Minibinder variants against a mycobacterial T5 Orf172 domain protein

The target was a bacteriophage T5 Orf172 DNA-binding domain-containing protein from Mycobacteriaceae, or possibly one domain of it. The site lay mainly near the C-terminus of the sequence, where helices and loops presented several arginines, a pair of aspartates and some exposed hydrophobic side chains.

Target sequence: MAIDKDLILVRIQELAAANGGKPPGRERFATETGISDSTWRGRYWITWSEAVAEAGFAPNVMNIQKLDDDSLLRELALVTRRLGRFPTDAHLRMERRNNPDFPSEKVFANRLGKKANQVARLRAFTQSIDGFADVLEILVHEQVADQKLSDTTSDDTHGYVYMIRSGKYYKVGFASHVGRREYEIGLQLPERVELIHSFATDDPAGIERYWHQRFRDRRRNGEWFLLSAADIAAFKRRRKFM

Starting minibinder, 71 residues: MSFPERQFRRALRYYAASNLSRYRLGGRLAREVPESDVDRILRTVPRSELRRWLRDNGYDEEDLRAFAPFL

Backbone model:
């Protein structure tokens, strides 16, 4: 028997009334009513949030979606911690094989986008939540390592100059010989950060000063610059010890 | 020494690492180039060659403008 769309909407309203005006989540609705996801999914609505909105509870949809994204980001952080690297799709499939409650790799892609965006979202998440500083170190270190040319030198006397992006603004900074924590703290980023380019140098402070002087007319907000494509390309042409 | 001059001399170390036979491994050895080789390059290599090389190797007109007092 096909359950009518209006019946589902009424049941949502009834459960909300019994729950202090708060609509049921997808799992609670199925449990309380016996109406499975397959009854409505793809037939009346694509997501449960759409059904709840049509039932008259639209203000909560954005908060519910945000919480789901934070749950996915927390799972990525924990996997990244375990692996010591950001997980590939194969790693995510393996996690799901070992824990059926772990989200599929397609859920991460659908909600968070392509791998580059997933990494960017995870970086922002780990900066905003206590307890994930180790994961942030893994993510930043992995990107810097991926940008390096083949280099067999294990010398502790050099540092790095880097360019990062947050929204439409760019910052040039450096990490000295002191340690990895210092360049994470030195980023002082308000939001999500993308590493644009980095390179090793024996004079990180001097090179940073050169680029700050060169970009000075493009400064917009404290240490942040509104750079052109040509400005960004000029910085990206710098290689190790240039 | 000013920071533009330091950056110019750094570029010459990269030139040396790229063009002197004992350093012909590119930029990987630039930090190992002694100042005496930089001084030799300034004495012996035509400025037009240095300018051309800089343009061909990732230094743009803004870099060249900043380096102009030292060329």
């Amino acid at each position: 028997m096909a359950i009518d769309k209006d019946l589902i909407l009424v049941r949502i309203q009834e459960l909300a009334a019994a729950n202090g005006g708060k609509p049921p989540g997808r799992e609670r609705f199925a449990t309380e009513t016996g109406i499975s996801d397959s009854t409505w999914r793809g037939r009346y609505w694509i997501t449960w949030s759409e059904a709840v909105a049509e039932a008259g509870f639209a203000p909560n949809v954005m908060n519910i979606q945000k919480l789901d994204d934070d749950s996915l980001l927390r799972e990525l952080a924990l996997v990244t911690r375990r692996l010591g690297r950001f997980p590939t799709d194969a790693h995510l499939r393996m996690e799901r094989r070992n824990n059926p409650d772990f989200p599929s790799e397609k859920v991460f892609a659908n909600r968070l986008g392509k791998k580059a965006n997933q990494v960017a979202r995870l970086r922002a998440f780990t900066q905003s939540i206590d307890g994930f500083a180790d994961v942030l170190e893994i993510l930043v270190h992995e990107q810097v390592a991926d940008q390096k040319l083949s280099d067999t030198t294990s010398d502790d006397t050099h540092g790095y100059v880097y360019m990062i992006r947050s929204g439409k603004y760019y910052k040039v900074g450096f990490a000295s010989h002191v340690g990895r924590r210092e360049y994470e703290i030195g980023l002082q980023l308000p939001e999500r950060v993308e590493l644009i380019h980095s390179f090793a140098t024996d004079d990180p402070a001097g090179i940073e000063r050169y680029w700050h002087q060169r970009f000075r007319d493009r400064r917009r907000n404290g240490e942040w610059f509104l750079l052109s494509a040509a400005d960004i390309a000029a910085f990206k042409r710098r290689r190790k010890f240039m | 020494m000013s920071f533009p001059e330091r950056q110019f001399r750094r570029a010459l170390r990269y030139y040396a690492a790229s063009n002197l036979s004992r350093y012909r491994l590119g930029g990987r050895l630039a930090r190992e180039v002694p100042e005496s080789d930089v001084d030799r390059i300034l004495r012996t290599v035509p400025r037009s060659e240095l300018r051309r090389w800089l343009r061909d190797n990732g230094y743009d007109e803004e870099d060249l403008r900043a380096f102009a007092p030292f060329l």

The binder's first helix lay against target residues D202, D203, I207 and Y210, while its fifth helix and the preceding loop faced target R214, R237 and R238. All structures and outcomes here were predicted by a structural model, and none was verified by experiment. Each candidate was compared with the parent sequence, meaning the best design up to that point.

R10S replaced a first-helix arginine that formed salt bridges with target D202 and D203, hydrogen-bonded to T201 and rested against I207, F241 and M242. The candidate ranked lower and was set aside. The model could not place it reliably, but serine presumably lacked both the charge to pair with the aspartates and the length to reach their hydrophobic neighbours.

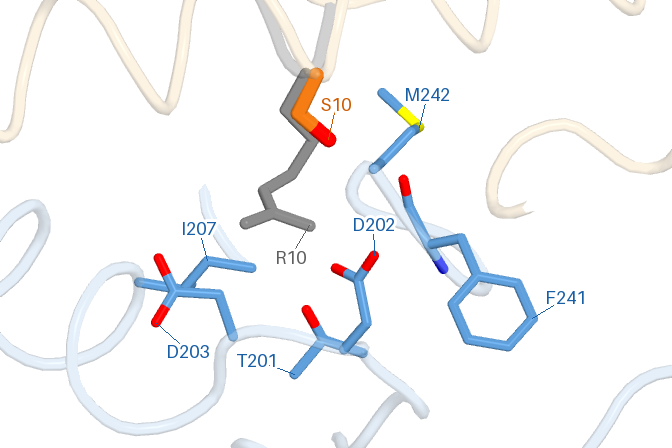
R10S laid onto the parent's pose near target D202, D203 and I207, with the old side chain gray, the new one orange and target residues blue. Here and below, any dashes link polar atoms that lie close in one sampled model; a bond that most other predictions lack is treated as absent in the text.

F3V changed a phenylalanine near the start of the same helix, which lay against target R209 and Y210. The modelled interaction became much stronger, and this candidate became the parent sequence. Valine kept both contacts and binder F67 reached target Y210, although binder R6 lost its salt bridge to target D203 and binder Y14 its hydrogen bond to target R239. A compact hydrophobic group may have let the helix settle more comfortably than the ring did.

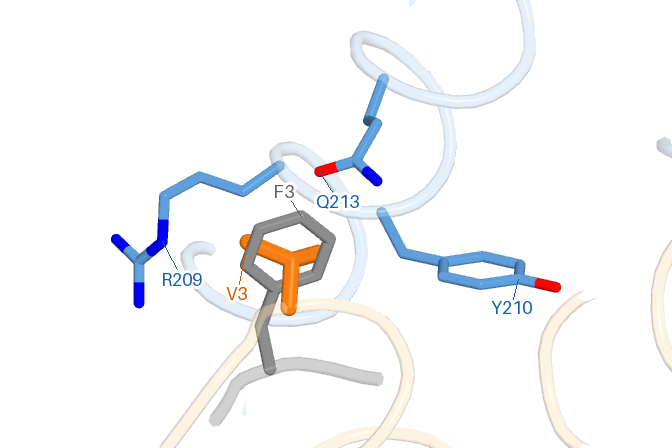
F3V beside target R209, Y210 and Q213.

In the binder's fifth helix, D63Y replaced an aspartate that hydrogen-bonded to target Y210 and formed salt bridges with R214 and R238. It scored far below the parent and was dropped. No dependable pose emerged, probably because a large neutral ring could not stand in for a carboxylate shared by two arginines.

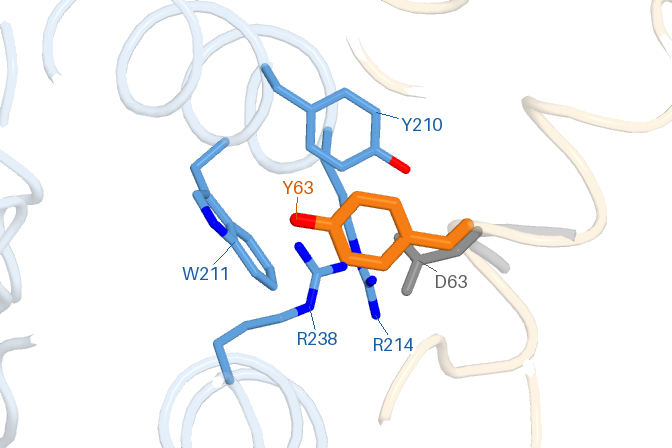
D63Y laid onto the parent's pose among target Y210, W211, R214 and R238.

Q7A shortened a first-helix glutamine that touched target Y210 and hydrogen-bonded to the backbone of M242. It outperformed the parent in silico and was carried forward with F3V. Alanine gave up the hydrogen bond but still touched Y210, while binder V3 reached target Q213 and binder R31 gained a backbone hydrogen bond with target D202. The small side chain probably allowed a closer fit, and alanine also tends to stabilize helices.

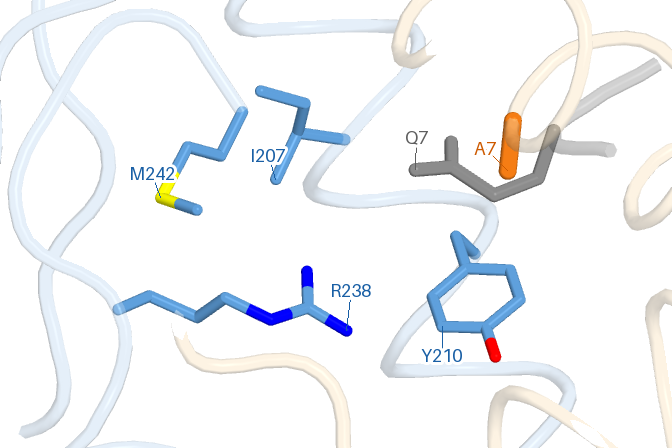
Q7A with target I207, Y210, R238 and M242.

E62Y exchanged a fifth-helix glutamate that lay along target R214 and formed a salt bridge with it. By the model, this candidate was more likely to bind, so the parent sequence became F3V/Q7A/E62Y. Tyrosine stayed against R214 in a shifted pose that restored binder R6's salt bridge to target D203 and binder R10's contact with target M242, though it put R6 near the like-charged target R209. An aromatic ring offers arginine a broad surface, which, together with the shift, may have outweighed the lost charge pair.

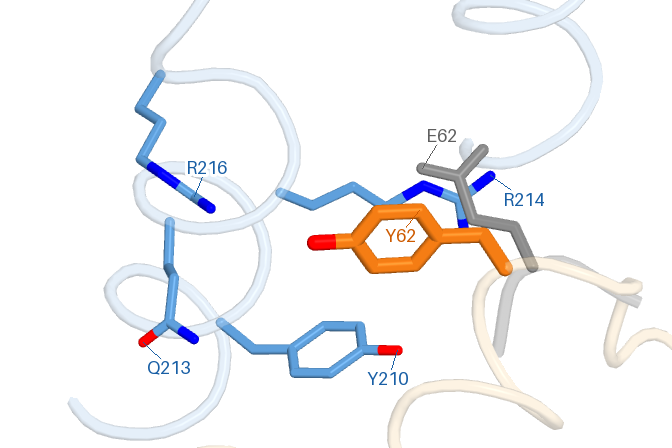
E62Y near target Y210, Q213, R214 and R216.

D60Q altered the loop before the fifth helix, where the aspartate made a salt bridge with target R214. The modelled interaction weakened greatly, and the parent was kept. Glutamine hydrogen-bonded to R214 and to the backbone of target A234, but the pose moved, separating binder R6, L29 and Y59 from target D203, F241 and R238, respectively. Neutral hydrogen bonds were apparently a poor substitute for negative charge here.

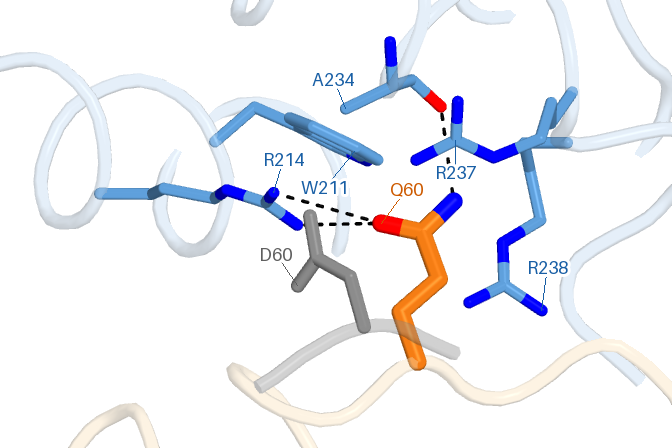
D60Q with target R214, A234, R237 and R238.

D63Q put glutamine in place of the binder aspartate that linked target Y210, R214 and R238. The candidate ranked far lower and was not retained. Its placement was uncertain, but the result suggested that a longer, uncharged side chain could not hold the arginines, even though it could form hydrogen bonds.

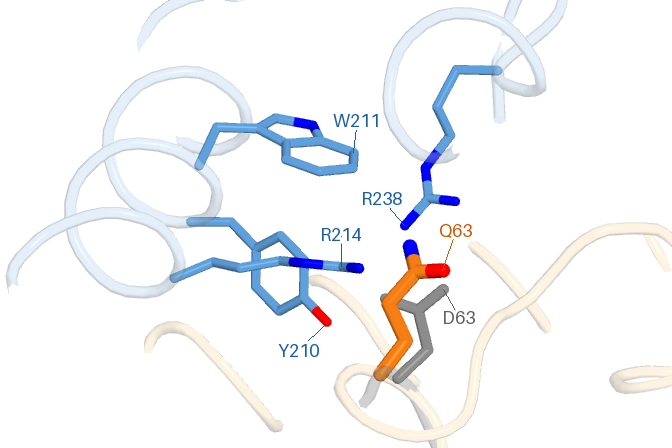
D63Q overlaid on the parent's pose beside target Y210, R214 and R238.

Y14Q replaced a first-helix tyrosine resting on target M242. It underperformed in silico, so the tyrosine stayed. The pose shifted and glutamine only grazed target F241. The likely cost was the nonpolar contact between the ring and the methionine.

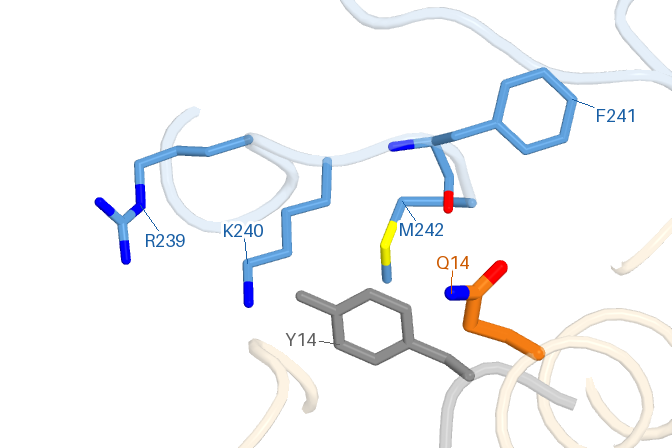
Y14Q facing target R239, K240, F241 and M242.

A7V added bulk where the binder's first-helix alanine met target Y210. This candidate scored far below the parent and was discarded. Valine still touched Y210, and binder F67 did too, so the contacts did not explain the drop. Since alanine had also outranked glutamine, limited room or a preference for a strong helix former was plausible.

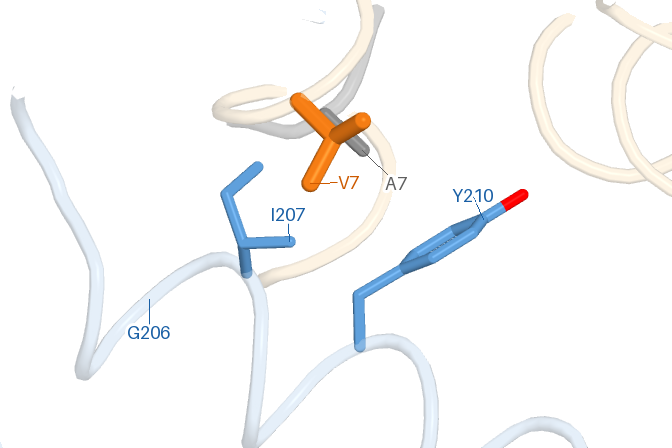
A7V next to target G206, I207 and Y210.

A66D introduced a carboxylate at a fifth-helix alanine that only brushed target Y210. The model judged it much less likely to bind, and the parent stood. Aspartate made the same marginal contact, leaving no clear explanation at the interface. It may have destabilized the helix or repelled the binder's nearby D63.

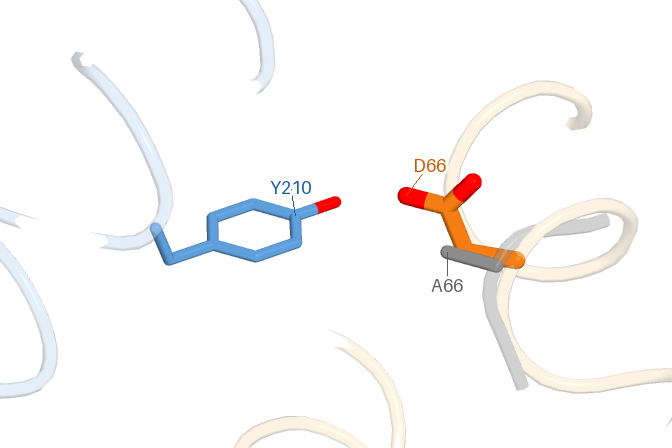
A66D beside target Y210.

D63H placed an imidazole ring where the binder's aspartate engaged target Y210, R214 and R238. The modelled interaction was far weaker, and the replacement was rejected. In a shifted pose, histidine kept the hydrogen bond to Y210 and lay against both it and target W211, but neither salt bridge survived. Added packing seemed unable to compensate for the missing charge.

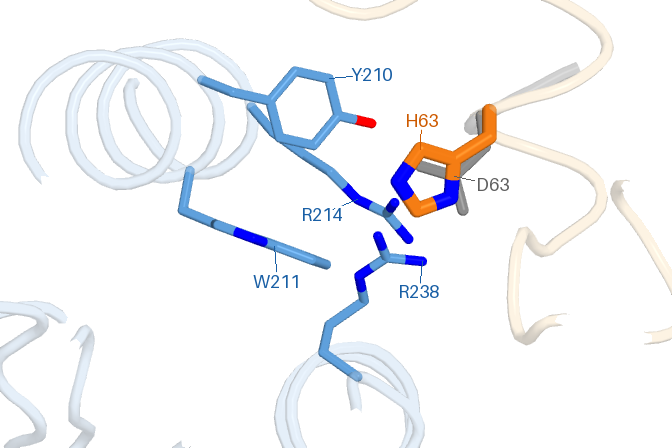
D63H among target Y210, W211, R214 and R238.

D63W exchanged that same aspartate, the partner of target Y210, R214 and R238, for tryptophan. It underperformed by a wide margin in silico and was left behind. The model found no trustworthy arrangement for the complex, probably reflecting the lost charge and perhaps crowding as well.

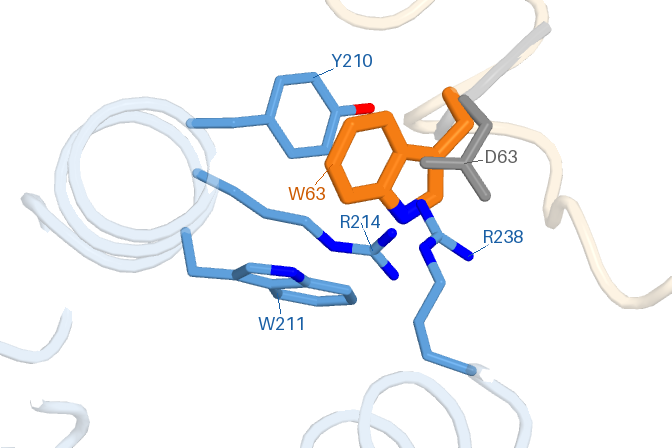
D63W superimposed on the parent's pose with target Y210, W211, R214 and R238.

D63N turned the binder carboxylate held by target Y210, R214 and R238 into an amide. It ranked far below the parent, which remained in place. This candidate could not be positioned reliably either. Because asparagine is nearly the same size and shape as aspartate, the comparison pointed most directly to charge as the requirement.

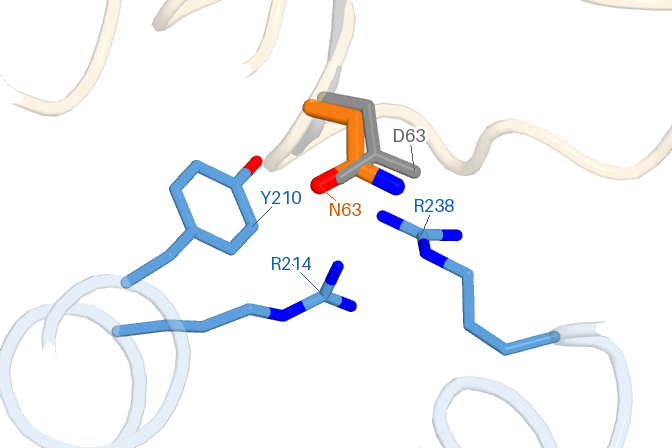
D63N laid onto the parent's pose near target Y210, R214 and R238.

R13M replaced a first-helix arginine that had paired with target D202 in the starting design but had no persistent target contact in the parent sequence. The candidate scored lower and was not adopted. Methionine found no steady partner either, while binder R10 lost its contact with target M242 and binder F67 gained one with target Y210. The cause was unclear, though positive charge near the target's aspartates may have helped from a distance.

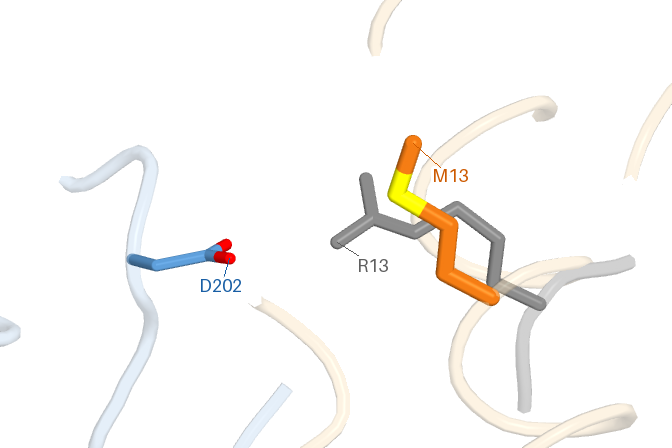
R13M with target D202.

V3Q substituted glutamine for the first-helix valine that sat against target R209, Y210 and Q213. By the model, binding became much less likely, and valine was kept. Glutamine touched only Q213, and the pose moved. Binder Y14 gained hydrogen bonds to target T201 and D202, but binder R6, R10 and L29 lost contacts with target D203, M242 and F241, respectively. Taken with the phenylalanine result, this suggested a spot suited to a small nonpolar side chain.

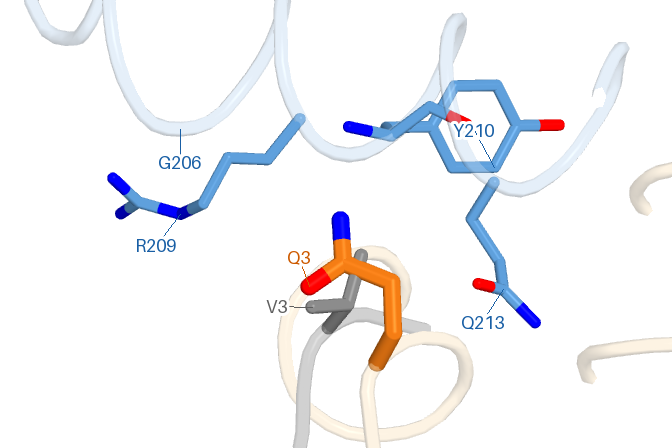
V3Q against target G206, R209, Y210 and Q213.

The best design overall was F3V/Q7A/E62Y, which ranked far above the start and had a confidently predicted interface.

Final sequence: MSVPERAFRRALRYYAASNLSRYRLGGRLAREVPESDVDRILRTVPRSELRRWLRDNGYDEYDLRAFAPFL

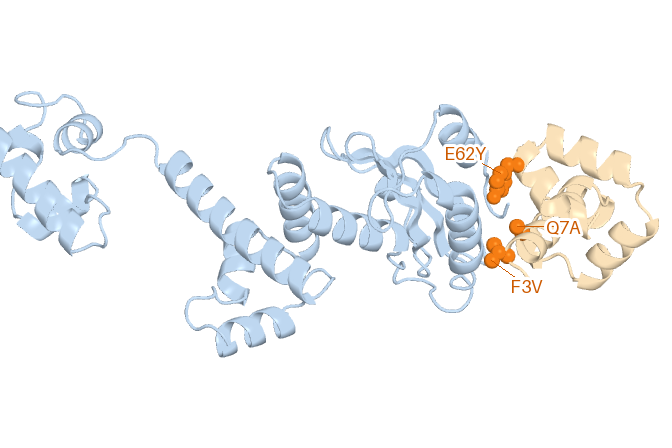
The whole final complex, with the target pale blue, the binder pale orange and the F3V/Q7A/E62Y side chains as orange spheres.

The predictions favored a binder that matched two oppositely charged patches on the target. On the basic side, binder D63 paired with target R214 and R238, and binder D60 also paired with R214. On the acidic side, binder R10 paired with target D202 and D203 in the final model while lying against I207 and M242. Between the patches, the model preferred small nonpolar residues against target Y210, with valine at binder position 3 and alanine at 7. It also preferred tyrosine at binder positions 14 and 62, against target M242 and R214, respectively.

The changes to avoid, by the same predictions, were neutralizing binder D60 or D63, shortening R10 to serine, putting larger side chains at 3 or 7, and trading the ring at 14 for an amide. Acidic residues were not favored everywhere, since tyrosine outranked glutamate at 62 and alanine far outranked aspartate at 66. Binder R13 and A66 were both better left alone in the replacements tried, even though they made little direct contact with the target.